Side-chain requirements of a minibinder against an archaeal peroxiredoxin

A tryptophan carried on a loop is the most distinctive residue of the site examined here, on the thioredoxin-dependent peroxiredoxin of a Candidatus Woesearchaeota archaeon. The site also includes a helix bearing a phenylalanine and a polar loop containing a lysine. All structures and binding outcomes described here are computational estimates, and none has been measured.

Target sequence: MANINEKAPDFISTDETGKEVRFSSLFGRQKILLYFYPLDWSPVCSVQHKDFCAEYDKFEDADTLIVAVSTDHKFSHAAFKQNLGAKYILLSDPEKKVIKAYGVDFEGKQHSQRAYFIIDKQGIVRWKHVEESTGNKRSNGELLEALRSIK

Starting minibinder, 94 residues: DKVITVTVTVVIEPDDKGFVTVTVTVFISNKKEPYTVTRKVKVPNLVKVIIIVAIDDDDDDKGKKNVVVLVMFFYKDDDDDYGPVTFLFPFPLN

Structure prediction before any mutation:
Amino acid sequence: MANINEKAPDFISTDETGKEVRFSSLFGRQKILLYFYPLDWSPVCSVQHKDFCAEYDKFEDADTLIVAVSTDHKFSHAAFKQNLGAKYILLSDPEKKVIKAYGVDFEGKQHSQRAYFIIDKQGIVRWKHVEESTGNKRSNGELLEALRSIK
Amino acid sequence: DKVITVTVTVVIEPDDKGFVTVTVTVFISNKKEPYTVTRKVKVPNLVKVIIIVAIDDDDDDKGKKNVVVLVMFFYKDDDDDYGPVTFLFPFPLN
Repeated sequence: MANINEKAPDFISTDETGKEVRFSSLFGRQKILLYFYPLDWSPVCSVQHKDFCAEYDKFEDADTLIVAVSTDHKFSHAAFKQNLGAKYILLSDPEKKVIKAYGVDFEGKQHSQRAYFIIDKQGIVRWKHVEESTGNKRSNGELLEALRSIK
Repeated sequence: DKVITVTVTVVIEPDDKGFVTVTVTVFISNKKEPYTVTRKVKVPNLVKVIIIVAIDDDDDDKGKKNVVVLVMFFYKDDDDDYGPVTFLFPFPLN
């Protein structure tokens, strides 16, 4: 369970290149926008990822690293990342271990809810939002506003 | 300088009962016979198919390489949400 003002749950996951990543190894240098999304290639997920790509310089200016998580295979992530031109990490969680640890499981589905966690440089969760429907997403403006309010 | 050519054919045949038969044929130029795998799966309300062909060069298995064909069937359920039915087919390259 990932609660505001508590340490973000740590985990090990595989990125789109097949490399293991320990989440806590990313702490310290930048804030992290940890983004859970239902599925690669789906319409709403594709729009959200394209929005991130279109304004990634604004996330960098907010001293932020985007880390995205879905249940998709690393080969799907690699192709999806290439198709998007994304500069951020896509982590594979096929058994929903990370998804369940963050409390964003979509019961009865083989994917997560769409959800966002902002983690500060000390690894503490400072902001979160979980969508009630897979058809909903946050705007970059809302996410950037939250990011800029967190040091 | 040896060049190995890989030809991947994916045949997708939906029926009127909501099943899809997928046949993947992989011809590798240094092999006498193609690899062929067939699966039948229930995918009602099929929306799209994503096919990804990759080389899996797993460093832990030193020198073992596979042609991997990933087939993702996207369908919509009753909640206007969807998930893929995903198949991963490895074929020895060496």

The starting design meets the target mainly through strands 4, 5 and 6. Binder residues Lys48, Ile50, Met72 and Phe74 gather around target Trp41, while binder Ala54, Asp56, Val68 and Leu70 lie against target Phe75. Binder Asp77, Asp79 and Asp81 pair with target Lys109. Each variant is made from, and compared with, the baseline: the best design so far, initially the starting one.

1. The variant combining I50N, I52P and D81G scores far below the baseline. Beforehand, Ile50 and Ile52 of binder strand 4 rest on target Trp41 and on Ser76 and Ala79, respectively. Asp81 of strand 6 forms a salt bridge with target Lys109 and hydrogen bonds with His111 and Thr134. The variant cannot be placed reliably on the target. Asparagine is polar, proline interrupts strand hydrogen bonding and glycine removes the carboxylate, so any of the mutations could be responsible.

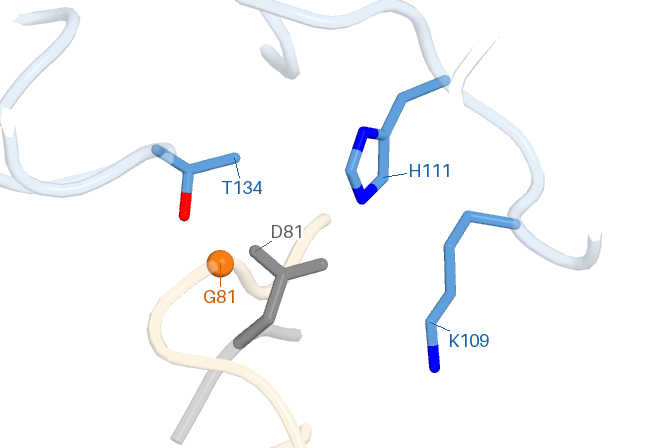
Binder mutation D81G beside target Lys109, His111 and Thr134, with the old side chain in gray, the new residue in orange and target residues in blue. In every panel, a dashed line is a polar contact in that particular model; the text goes by what most predictions agree on, which may be fewer bonds.

2. With P14V and M72I, predicted binding is stronger, and both mutations enter the baseline. Binder position 14, in strand 1, has no persistent contact with the target in either form. In strand 5, Met72 lies against target Trp41 and Ser76, which Ile72 only grazes. The contacts do not explain the gain, although both new residues are β-branched and may favor the strand conformation.

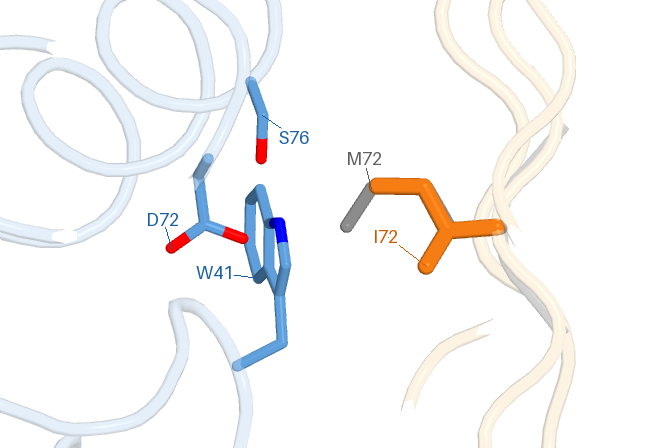
Binder mutation M72I with target Trp41, Asp72 and Ser76.

3. D56E together with V68I weakens predicted binding. Both binder positions, in strands 4 and 5, stay against target Phe75, and Glu56 adds a salt bridge to target Lys74. Each side chain grows by one carbon, which may crowd the phenyl ring. An added charge pair evidently does not guarantee a better design.

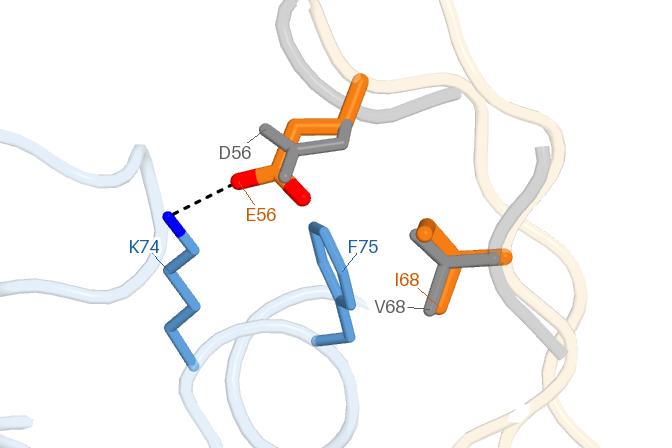
Binder mutations D56E and V68I with target Lys74 and Phe75.

4. Introducing I50S, D56S and L70F puts the score far below the baseline. In the baseline, binder Ile50 contacts target Trp41, binder Asp56 contacts Phe75, and Leu70 of strand 5 spans target Phe75 and Ser76. No dependable binding arrangement emerges for the variant. Lost nonpolar surface at position 50 and excess bulk at position 70 are plausible causes, but neither is tested alone.

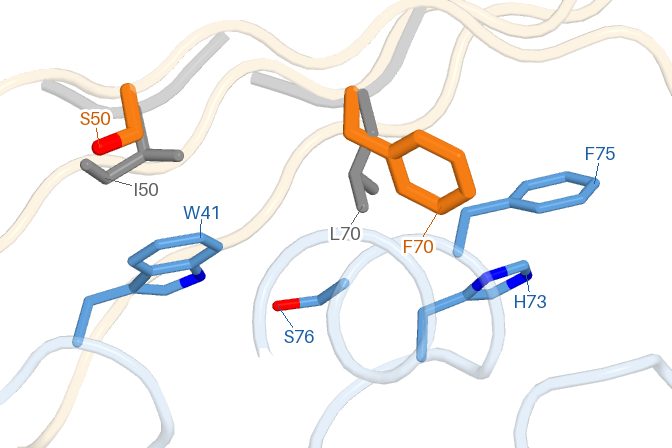
Binder mutations L70F and I50S, laid onto the earlier design's pose, with target Trp41, His73, Phe75 and Ser76.

5. Predicted binding is much weaker with I52T and G83W. Originally, binder Ile52 covers target Ser76 and Ala79, and Gly83 of strand 6 just brushes target Leu39; afterwards, the binder's placement is uncertain. Threonine keeps the branching of isoleucine but is shorter and more polar, while tryptophan may not fit where there was no side chain.

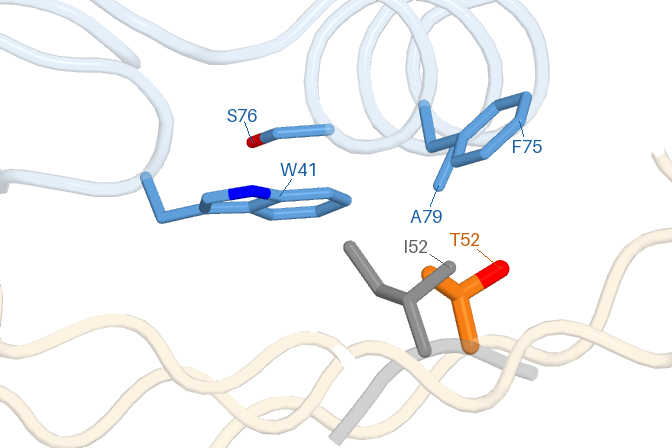
Binder mutation I52T with target Trp41, Phe75, Ser76 and Ala79.

6. D77P alone scores far below the baseline. Asp77, in binder strand 5, forms a salt bridge with target Lys109, whereas Pro77 makes no lasting contact. The lost charge pair probably contributes, but proline also constrains the backbone and could displace the acidic segment that follows.

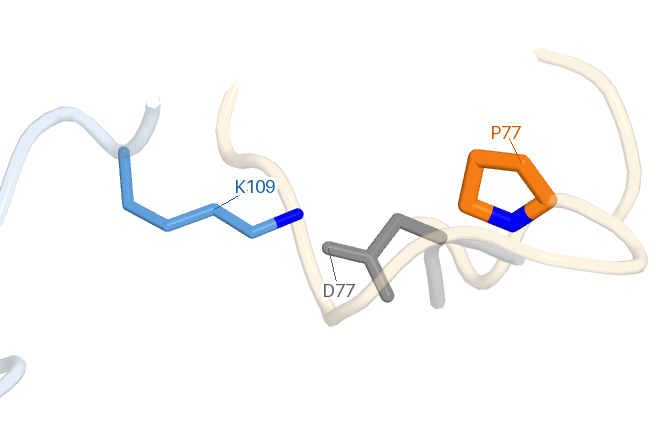
Binder mutation D77P with target Lys109.

7. The single mutation L88T gives weaker predicted binding. Leu88 of binder strand 6 leans on target His73, which Thr88 scarcely reaches. This suggests that the histidine ring is better served by a longer, nonpolar side chain.

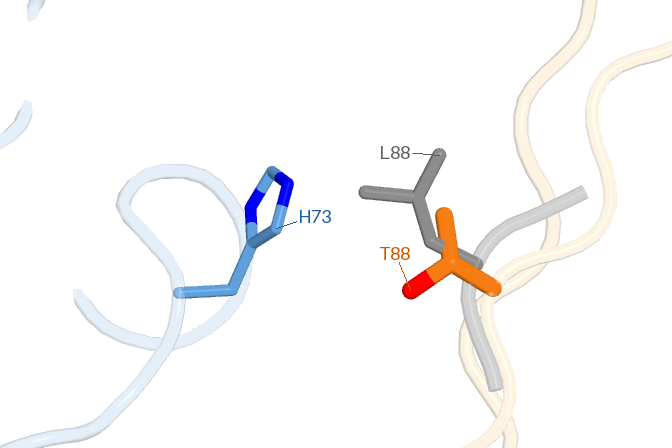
Binder mutation L88T with target His73.

8. A variant carrying I50V, I55L and D56I, all in strand 4, scores below the baseline. Binder Val50 loses the contact that isoleucine makes with target Trp41, and Leu55 newly grazes target Gln82. Ile56 keeps target Phe75 and extends to Ala78 and Ala79. The binder shifts: its Ile72 settles on Trp41 and its Leu88 on Phe75 and Ser76, but its Lys48 loses a hydrogen bond to the Trp41 backbone and its Ile52 leaves Ser76 and Ala79. The new contacts apparently fail to compensate for those surrendered.

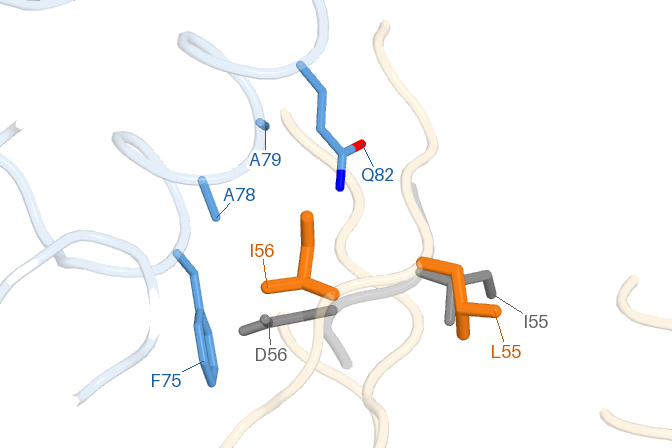
Binder mutations D56I and I55L, with the old binder laid onto the new pose, beside target Phe75, Ala78, Ala79 and Gln82.

9. Pairing I55K with D56Y lowers predicted binding strength. Binder position 55 does not consistently engage the target as either residue, and Tyr56 contacts target Phe75 as the aspartate does. That ring gains binder Leu88 as a neighbor but loses Ala54, so the bulky tyrosine may rearrange the packing unfavorably.

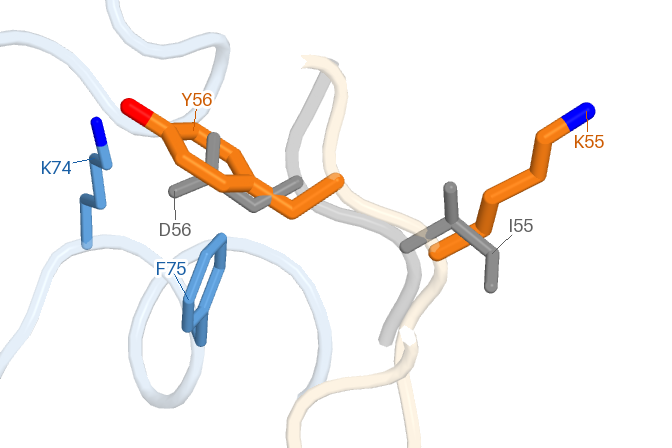
Binder mutations D56Y and I55K with target Lys74 and Phe75.

10. With D56M, V68I and F74S, the design scores far below the baseline. Binder Asp56 and Val68 ordinarily meet target Phe75, and Phe74 of strand 5 covers target Leu39 and Trp41, but the variant has no trustworthy pose. Replacing a ring with serine may strip that hydrophobic patch, though positions 56 and 68 are also altered in variant 3 and could share responsibility.

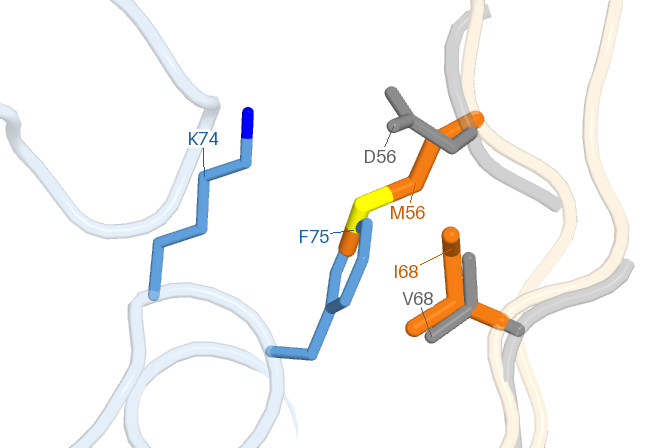
Binder mutations D56M and V68I, laid onto the earlier design's pose, with target Lys74 and Phe75.

11. I50L by itself makes predicted binding much weaker. Leu50 still contacts target Trp41, yet binder Ala54 parts from target Phe75, binder Phe74 from Leu39, and binder Asp81 loses its salt bridge with Lys109. Because leucine and isoleucine are isomers, the likely cause is shape: branching at the β-carbon may help seat the whole sheet.

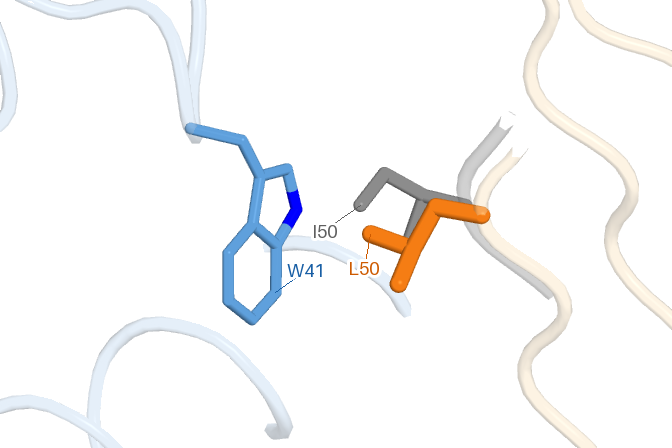
Binder mutation I50L with target Trp41.

12. P84L leaves predicted binding essentially unchanged and is not retained. Pro84, in binder strand 6, rests against target Leu39 and Gln110. Leu84 keeps the former contact and makes a backbone hydrogen bond to the latter, while binder Tyr82 loses its backbone hydrogen bond to target His111. Gain and loss may roughly cancel.

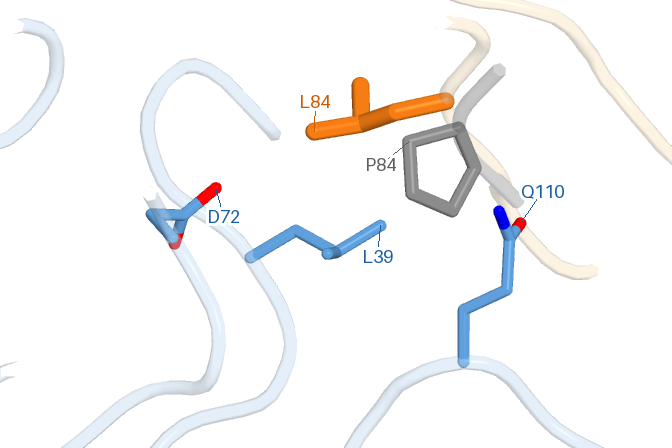
Binder mutation P84L with target Leu39, Asp72 and Gln110.

13. The I52L variant scores far below the baseline. Both binder side chains contact target Ser76 and Ala79, so the contacts offer no explanation. As at position 50, the shape or strand preference of isoleucine may matter more than hydrophobicity alone.

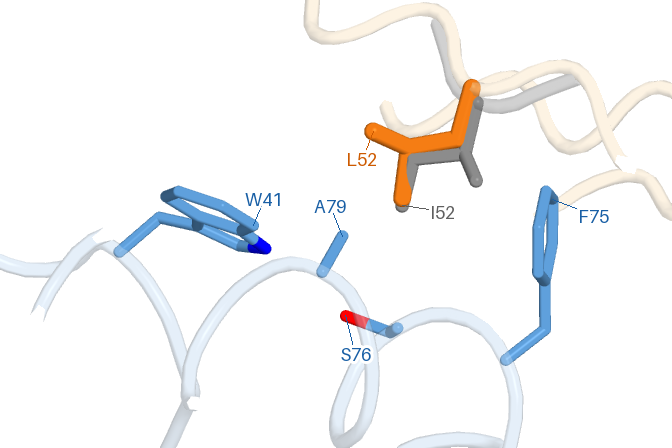
Binder mutation I52L with target Trp41, Phe75, Ser76 and Ala79.

14. P84N scores above the baseline and is carried forward. Binder Asn84 stays against target Leu39 but gives up proline's packing with Gln110, which does not account for the improvement. Removing proline may relax the strand, but since leucine brings no gain, the smaller size or polarity of asparagine presumably matters too.

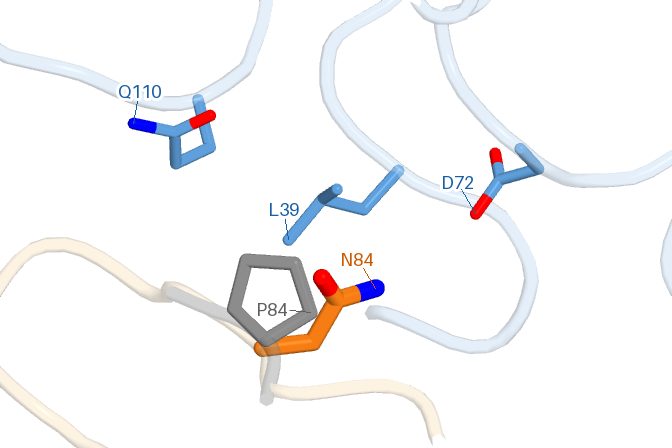
Binder mutation P84N with target Leu39, Asp72 and Gln110.

15. Combining V71I, F74L and D80N strengthens predicted binding, and all three are kept. Binder Leu74 contacts target Ser42 in place of the Leu39 and Trp41 covered by phenylalanine, and binder Tyr82 now reaches Ser42 as well. Positions 71 and 80, in strands 5 and 6, lack persistent target contacts before and after. The smaller leucine may let this target loop fit more closely, but its effect cannot be separated from those of its companions.

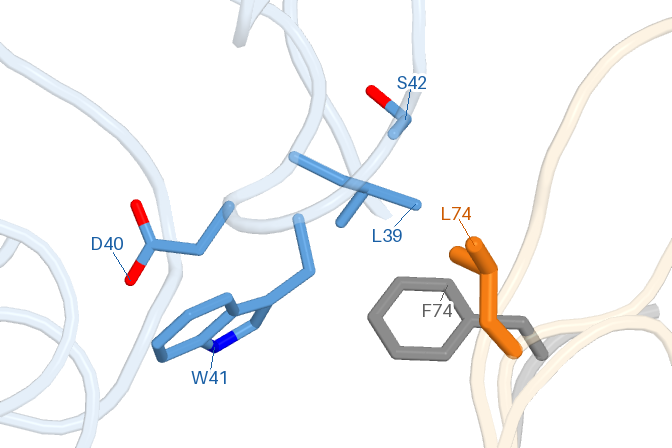
Binder mutation F74L with target Leu39, Asp40, Trp41 and Ser42.

Variant 15 is the best design overall. It carries P14V, V71I, M72I, F74L, D80N and P84N, scores far above the starting design and has a confidently predicted interface.

Final sequence: DKVITVTVTVVIEVDDKGFVTVTVTVFISNKKEPYTVTRKVKVPNLVKVIIIVAIDDDDDDKGKKNVVVLIIFLYKDDDNDYGNVTFLFPFPLN

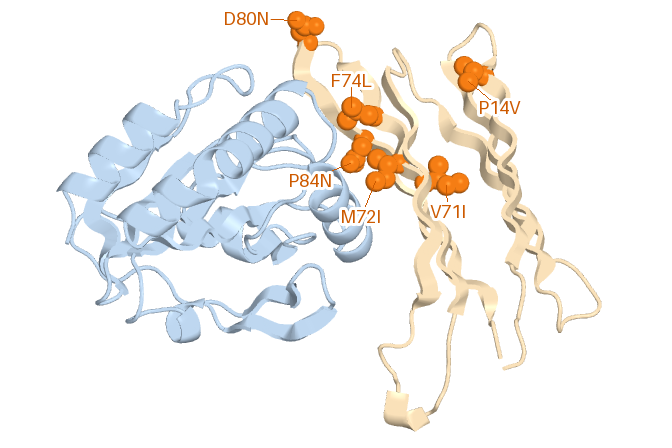
The whole final complex, with the target in pale blue, the binder in pale orange and side chains that differ from the start as orange spheres.

The predictions favor a closely fitted, largely aliphatic sheet. The clearest preferences are for isoleucine at binder position 50, against target Trp41, and at 52, against target Ser76 and Ala79, with leucine at 88 against target His73. Binder Lys48 hydrogen bonds to the Trp41 backbone, and the binder's Ala54, Asp56, Val68 and Leu70 accommodate target Phe75.

At the polar edge, the favored design presents Asp77, Asp79 and Asp81 to target Lys109, with Asp81 also bonding to target His111 and Thr134. Binder Tyr82 covers target Ser42 and Pro43 and makes a backbone hydrogen bond to His111. Asparagine is preferred at binder position 84, beside target Leu39; in the final model, its backbone and binder Tyr75 both bond to target Gln110. Binder Ile72 and Leu74 are supported only as parts of combined changes.

The predictions disfavor even leucine at binder positions 50 and 52, as well as proline at 77 and threonine at 88. Every variant that replaces binder Asp56 or enlarges Val68 or Leu70 also scores lower, although always alongside other mutations, so the packing around target Phae75 is provisionally best left intact.